# Mutating a minibinder against a bacterial monooxygenase

A tryptophan, with its broad double ring, marks one end of a mostly helical site on a bacterial antibiotic biosynthesis monooxygenase. Leucines and valines line the middle of the site, and charged and polar residues border it.

The target sequence: MFVVIFRAKVRSVDSEYSKVAARLRELAMGQFGCVDFQAITEGNNEIALSYWPNEASILEWKSHSEHVLAQQLGRERWYESYSVQVAEIIHEYHVAC

The starting minibinder, 63 residues long: NSEEEELEEQLEEMEEALRKAGKDPSEAMRYARESVEEFKQGKLSFLETLLDFMEILAKYMRQ

Predicted complex (target, then binder):
Amino acid sequence: MFVVIFRAKVRSVDSEYSKVAARLRELAMGQFGCVDFQAITEGNNEIALSYWPNEASILEWKSHSEHVLAQQLGRERWYESYSVQVAEIIHEYHVAC
Amino acid sequence: NSEEEELEEQLEEMEEALRKAGKDPSEAMRYARESVEEFKQGKLSFLETLLDFMEILAKYMRQ
């Protein structure tokens, strides 16, 4: 199991950002094999976690989503900066309380 | 305009990718050009049109 850790400093967002972000999540989970997704925003900082069964699915997703994101950065400039980390989950457990 | 030129470039890339993968691009290209027409009519934004292309490509690459 792999996690993609997206962290961004938001410069400005609008209603289109919300629509694009929601659609990208739907595509990742519905068509590209993302198995779980969680995002939070605190002030101008966004953290998004997406979970993937293998690196090949991440690479396919990255190639498509980076293209869309690059177009957005050149036009809307939603992000001041962002970073992406890809990590393998070594150990996991779940507690239902 | 530059957005229309970019969308035409993306259509060409989609068709080439489908052909290189051994897929018939006819149906995919029809849906993608319909999205371009909606963009030209102001019914879709540029990015919404790119997301349509992304969805179409993913669907038809798996057939």

The binder lays its third helix along the site, with L47, L51 and M54 facing the target, while its first helix reaches the edge. Every structure here is predicted, and every outcome comes from a model's assessment of the interface rather than a measurement. Each mutant is made from the current lead, and its mutations carry forward only if it ranks higher.

## R62K

R62K ranks about level with the starting design, which remains the current lead. Near the end of the binder's third helix, R62 hydrogen bonds to the backbone of target Q31 and forms a salt bridge with target E60. Lysine keeps the hydrogen bond but drops the bridge, suggesting that the bridge matters little in this setting.

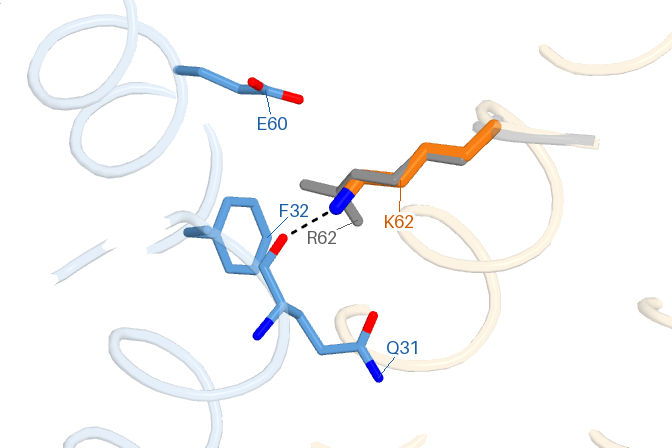
R62K, with the old side chain in gray, the new one in orange, and target Q31, F32 and E60 in blue. Dashes in these pictures mark polar contacts in a single prediction; the description keeps to bonds found in a majority of the models.

## A58T

A58T makes no real predicted difference and is not kept. The binder's alanine, on the third helix, rests against target F32. Threonine also reaches target Q31, and binder S45 settles against target E16, but these additions bring no evident benefit.

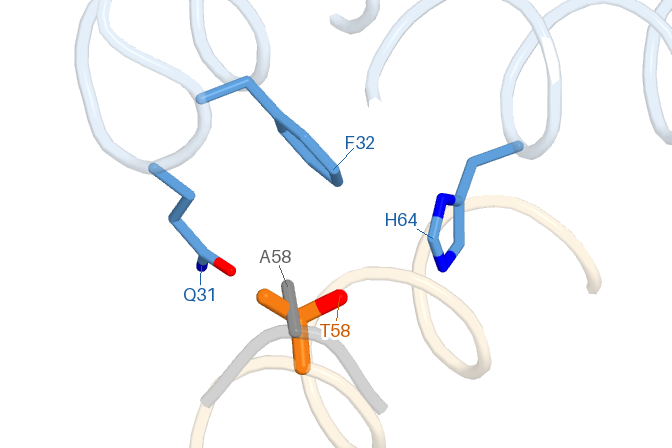
A58T beside target Q31, F32 and H64.

## L47F

L47F is predicted to bind better and becomes the current lead. At the start of the binder's third helix, leucine touches target E16, V20, Q72 and W78. Phenylalanine stays against W78 but trades the others for target Q71 and G74. Glycine has no side chain, so G74 plausibly leaves room for a flat ring near the tryptophan.

The surroundings adjust too. Binder F46 meets target Q72 and binder L50 meets target V68, while binder E3 and F46 let go of target R75, at the cost of a salt bridge.

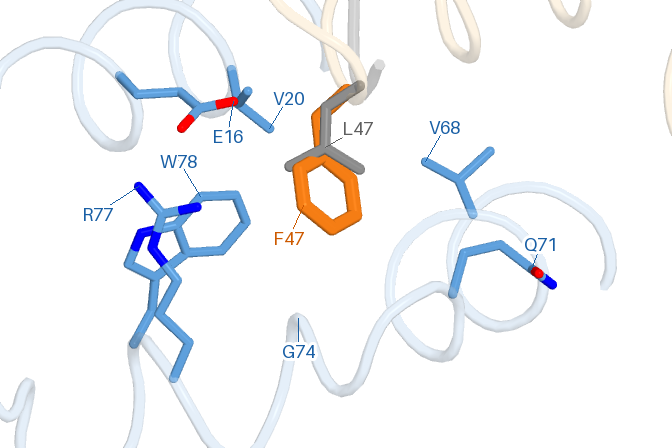
L47F among target E16, V20, Q71, G74 and W78.

## E6M + S45Y

E6M + S45Y is a predicted gain, and both mutations join the current lead. In the loop before the binder's third helix, serine hydrogen bonds to target E16. Tyrosine bonds to target S15 instead and lies against S15, E16 and K19, while binder F47 gains packing and a backbone hydrogen bond with E16.

On the first helix, M6 rests on target Q72, which the glutamate only grazed. Both new side chains appear to cover more of the site's edge, and either could be responsible.

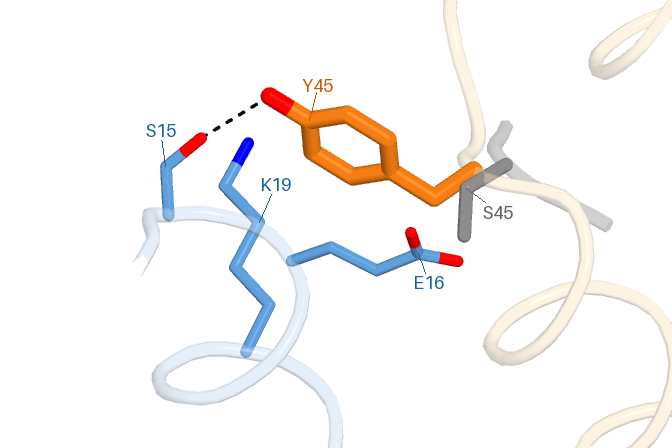
S45Y with target S15, E16 and K19.

## E3Q + Q10K + A58H + R62K

E3Q + Q10K + A58H + R62K outperforms the current lead in silico and takes its place. Where the binder's alanine touched only target F32, H58 fits against target Q31, F32 and H64 and hydrogen bonds to Q31 and E60. A ring with polar nitrogens seems well suited to this partly aromatic, partly polar corner. Binder K62 holds the E60 salt bridge but gives up arginine's hydrogen bonds to Q31.

On the first helix, Q3 gains a hydrogen bond to target Q72, while positions 10 and 13 lose theirs to target H67. New backbone hydrogen bonds link binder F46 to target E16 and binder E55 to target Q31. With so much changing, no single mutation can take the credit.

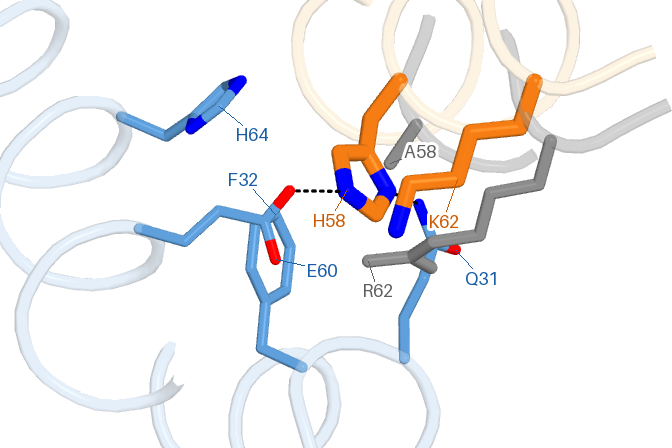
A58H and R62K near target Q31, F32, E60 and H64.

## Q3E + K10R + Y45S + F47I

Q3E + K10R + Y45S + F47I ranks far lower and is discarded. Binder E3 regains its salt bridge with target R75, and binder R10 hydrogen bonds to target Q71. However, serine at 45 leaves target S15 and K19, and isoleucine at 47 keeps target W78 but loses Q71, G74 and the backbone bond to E16. The new polar contacts apparently cannot make up for the missing rings.

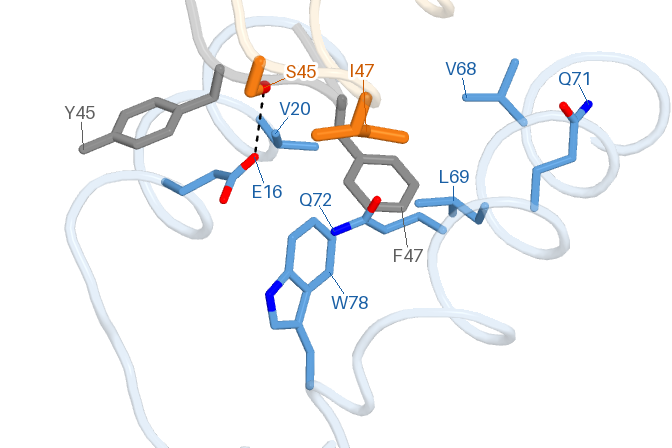
F47I and Y45S with target E16, V20, V68, Q72 and W78.

## F46W + F47L

By the model, F46W + F47L is much less likely to bind. Binder W46 still touches target Q72, and binder L47 touches Q72 and W78, but neither keeps its backbone bond to target E16. Leucine also misses target V68, Q71 and G74, and binder Q3 and M6 come away from Q72. The result agrees with the earlier preference for phenylalanine at 47, though the bulkier residue at 46 may contribute.

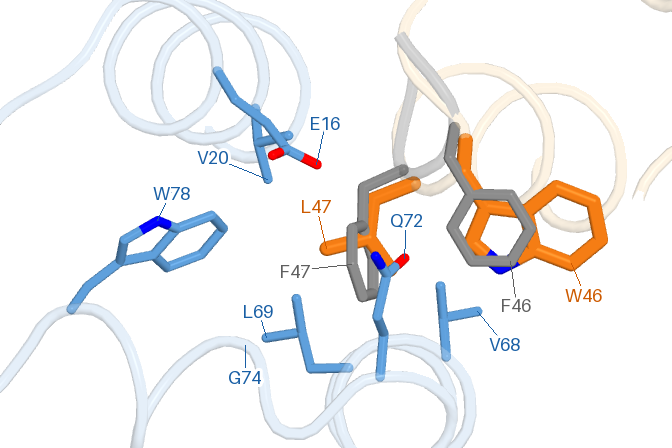
F47L and F46W alongside target E16, V68, Q72, G74 and W78.

## E55D

E55D brings a large predicted loss. Midway along the binder's third helix, glutamate forms a salt bridge with target R23, leans on target L27 and makes a backbone hydrogen bond with target Q31. With aspartate, the model cannot place the binder reliably. The charge is unchanged and the side chain is one carbon shorter, so reach is a likely explanation, although aspartate is also less favorable in helices.

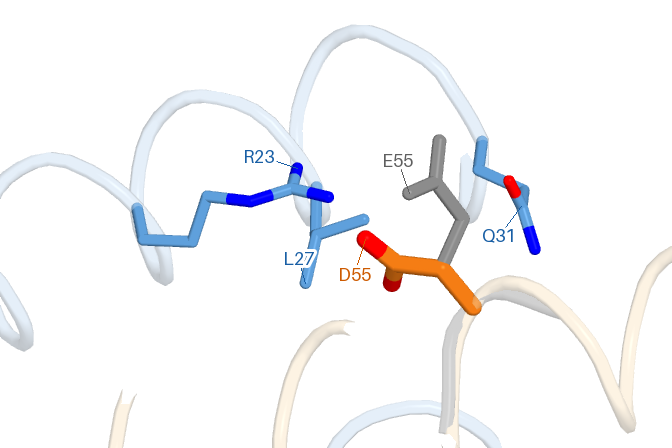
E55D overlaid on the earlier design's pose, with target R23, L27 and Q31.

## Y45R + M54V

Y45R + M54V underperforms badly in silico, with no dependable structure for the complex. In the current lead, binder M54 nestles among target L27, F32, W61, H64 and V68. Short, branched valine probably cannot fill that space as flexible methionine does. Arginine at 45 also removes the ring that covers target S15, E16 and K19, so the blame cannot be assigned to one change.

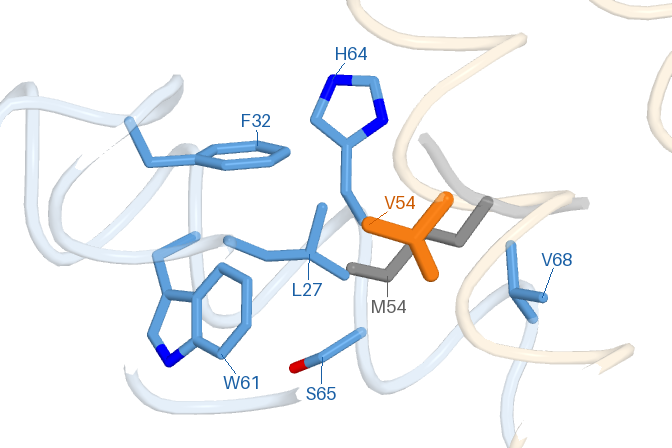
M54V amid target L27, F32, W61, H64 and V68.

## Q3L + E48M

Q3L + E48M is predicted to bind far worse, and its position on the target is uncertain. Leucine cannot supply the side-chain hydrogen bond from binder Q3 to target Q72. Methionine removes the negative charge of binder E48, which lies against the positive K19 of the target. Either edge position may need its polar character.

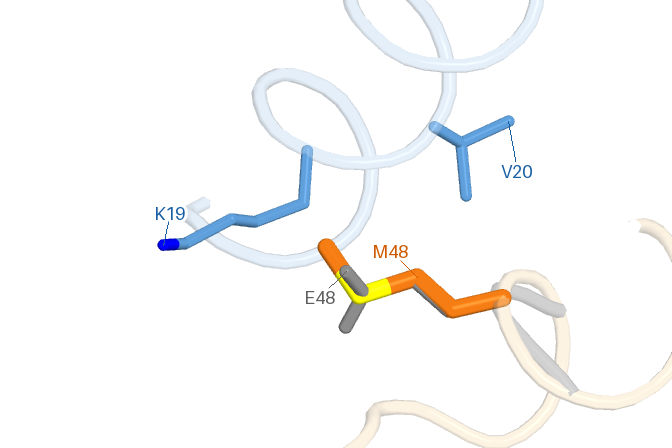
E48M placed on the earlier design's pose, beside target K19 and V20.

## E48R + L50Q + H58L + K62E

E48R + L50Q + H58L + K62E falls far down the ranking. The model settles on no clear binding arrangement, leaving only the old contacts as clues. Arginine at 48 would put a positive charge by target K19, and glutamate at 62 a negative one by target E60. Glutamine at 50 makes the contact with target V68 polar, and leucine at 58 cannot reproduce histidine's hydrogen bonds. Any of these could hurt.

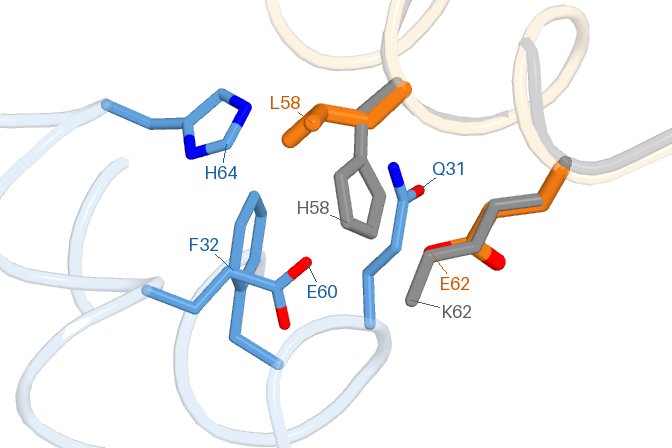
H58L and K62E superimposed on the earlier design's pose, with target Q31, F32, E60 and H64.

## Q3E + Y45S + F47I + H58A

For Q3E + Y45S + F47I + H58A, the predicted loss is large. Binder E3 only skims target Q72, and binder S45 keeps just a hydrogen bond to target E16. Isoleucine at 47 touches target V20, Q72 and W78 but misses Q71 and G74, while alanine at 58 reaches only target F32. Contact thins at both ends of the third helix, which probably explains the drop.

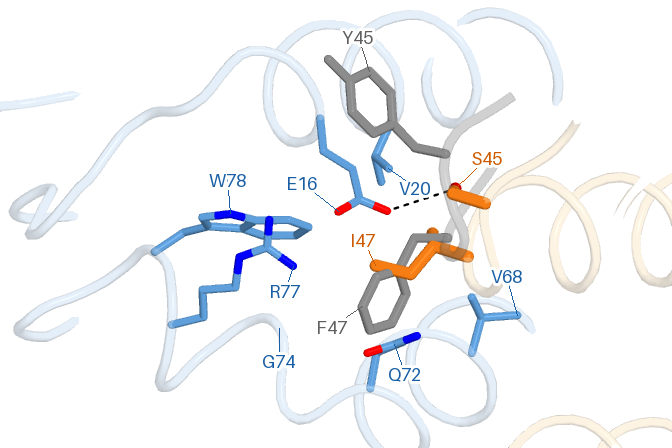
F47I and Y45S near target E16, V20, Q72, G74 and W78.

## Y45E + E48M + M54V + K59I

The model finds Y45E + E48M + M54V + K59I far less likely to bind and offers no trustworthy placement. Binder K59 only brushes target Q31, so the other positions have more contact to lose. Glutamate at 45 would bring a like charge toward target E16. E48M and M54V have each appeared in another steep decline, but neither has been tested alone.

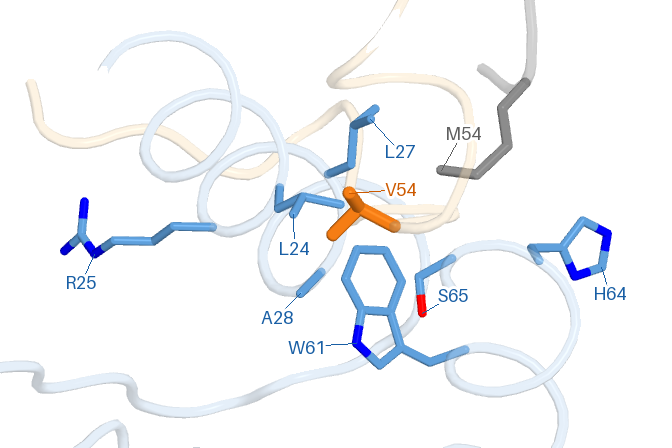
M54V mapped onto the earlier design's pose, among target L24, L27, W61, H64 and S65.

## S2N + Q3E + E55D + K62Q

S2N + Q3E + E55D + K62Q ranks far below the current lead, with its binding geometry unresolved. E55D was enough for such a fall by itself, so little can be learned about its companions. Binder S2 hardly meets the target, Q3E alters a hydrogen bond partner of target Q72, and K62Q removes the charge that pairs with target E60.

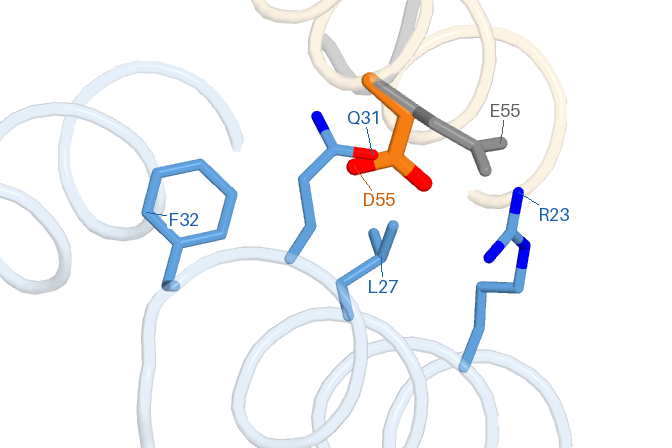
E55D set on the earlier design's pose, near target R23, L27, Q31 and F32.

## Y45G + F47R + D52F + K59Q

Predicted binding is much worse for Y45G + F47R + D52F + K59Q, and no reliable complex emerges. Glycine strips away the binder side chain covering target S15 and K19. Arginine would push a charge toward target V68 and W78, and phenylalanine at 52 cannot form aspartate's salt bridge with target R23. Each is a plausible cause, whereas K59Q changes only a marginal contact.

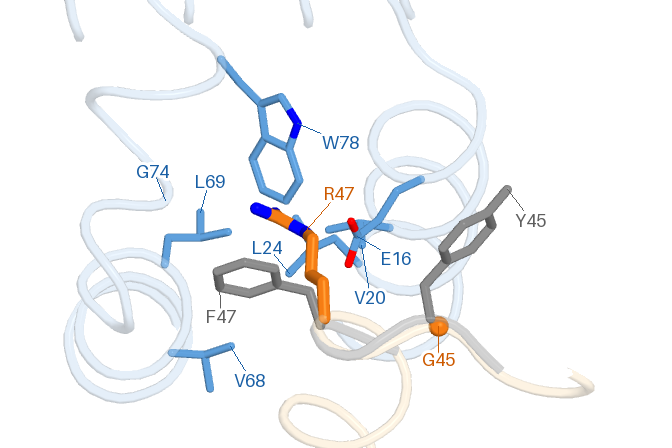
F47R and Y45G overlaid on the earlier design's pose, with target E16, V20, V68, G74 and W78.

## F46I

F46I performs about the same in silico, so the current lead keeps F46. Isoleucine loses the packing on target Q72 and the backbone bond to target E16, and binder L50 slips off target V68. In exchange, binder F47 picks up target V20 and Q72, and binder K10 meets target Q71. The ring at 46 seems dispensable, perhaps because other residues compensate.

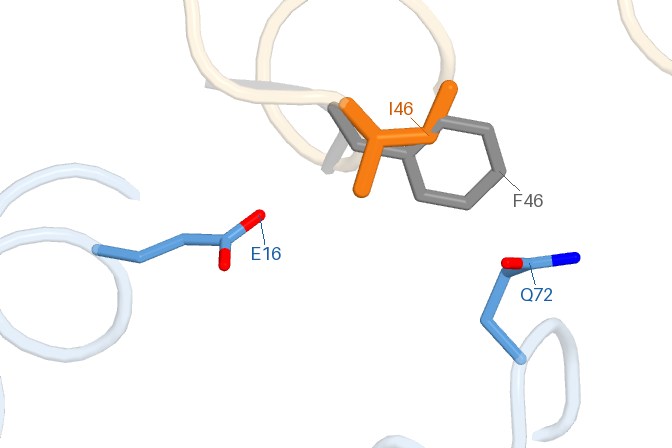
F46I beside target E16 and Q72.

## K10Q + L51Y

K10Q + L51Y is a steep predicted loss, leaving the model unsure where the binder sits. Binder L51 occupies the center of the site, surrounded by target V20, R23, L24, L27 and V68. Tyrosine is probably too large and too polar at its tip for that space. K10Q restores a residue that earlier leads carried, which makes L51Y the likelier cause.

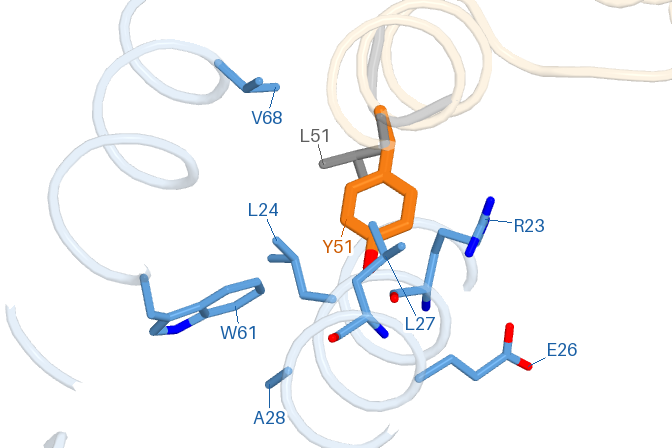
L51Y placed on the earlier design's pose, among target R23, L24, L27, W61 and V68.

## E48R + H58M

E48R + H58M underperforms by a wide margin in silico, without a convincing bound structure. Methionine at 58 might still touch target F32, but it cannot replace histidine's hydrogen bonds to target Q31 and E60. Arginine at 48 may be repelled by target K19. Earlier designs found the site with alanine or threonine at 58, which casts some suspicion on the charge reversal.

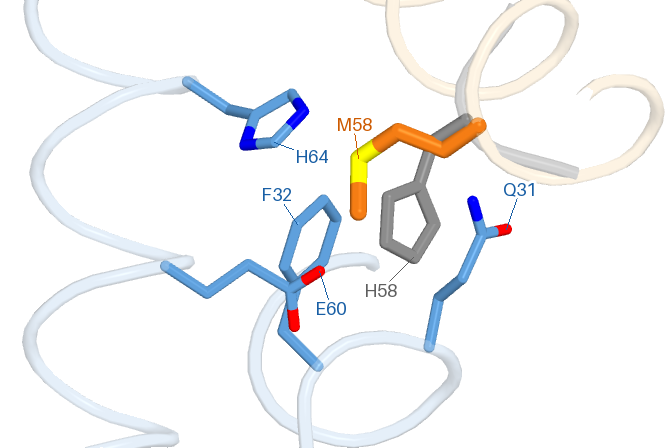
H58M superimposed on the earlier design's pose, with target Q31, F32, E60 and H64.

## D52W

D52W is far less likely to bind, by the model, which cannot position it with any certainty. Binder D52 shares target R23 with binder E55, a helical turn away. Tryptophan removes the charge and adds considerable bulk, so the lost salt bridge, crowding or both may be responsible.

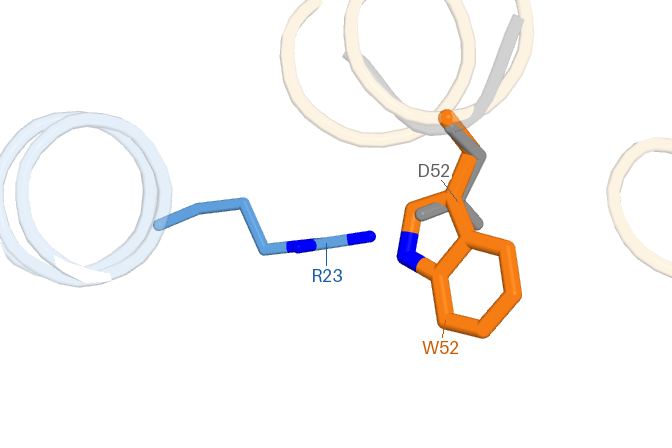
D52W mapped onto the earlier design's pose, next to target R23.

## The final design

The best design carries E3Q + E6M + Q10K + S45Y + L47F + A58H + R62K. It ranks far above the start, and its interface is predicted with confidence.

Its sequence: NSQEEMLEEKLEEMEEALRKAGKDPSEAMRYARESVEEFKQGKLYFFETLLDFMEILHKYMKQ

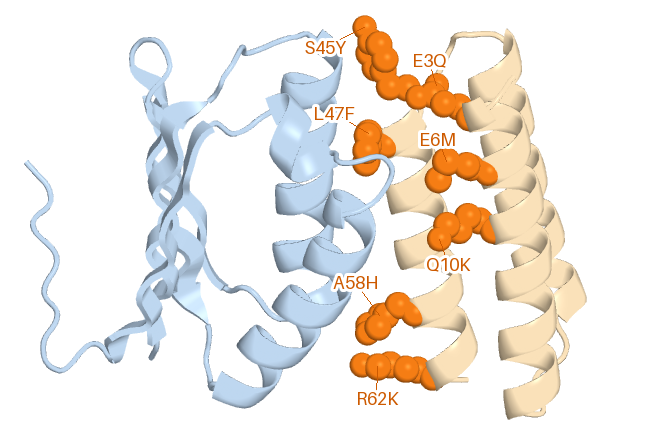
The whole final complex, with the target in pale blue, the binder in pale orange and side chains that differ from the start as orange spheres.

## What this target wants from a binder

The predictions favor a helix with a closely fitted hydrophobic face. The clearest preference is for phenylalanine at binder position 47, against target Q71, G74 and W78. Binder L50, L51 and M54 fill the middle of the site, although the evidence for them comes from combined mutations.

Beside that face, the model favors acids paired with target R23: aspartate at binder position 52 and the longer glutamate at 55. At the ends, the higher-ranking designs use rings that both pack and hydrogen bond, with binder Y45 by target S15 and binder H58 by target Q31, F32 and E60. Binder Q3 and M6 add contact with target Q72, but like Y45 and H58, they were never tested alone. There is some freedom for isoleucine at 46 and for either arginine or lysine at 62.

The predictions argue most directly against shortening binder E55, replacing D52 with a large aromatic, or returning to leucine at 47. More tentatively, they disfavor a bulky residue at 51, a short branched one at 54, polar or charged groups in the hydrophobic face, and like charges opposite target E16, K19 or E60.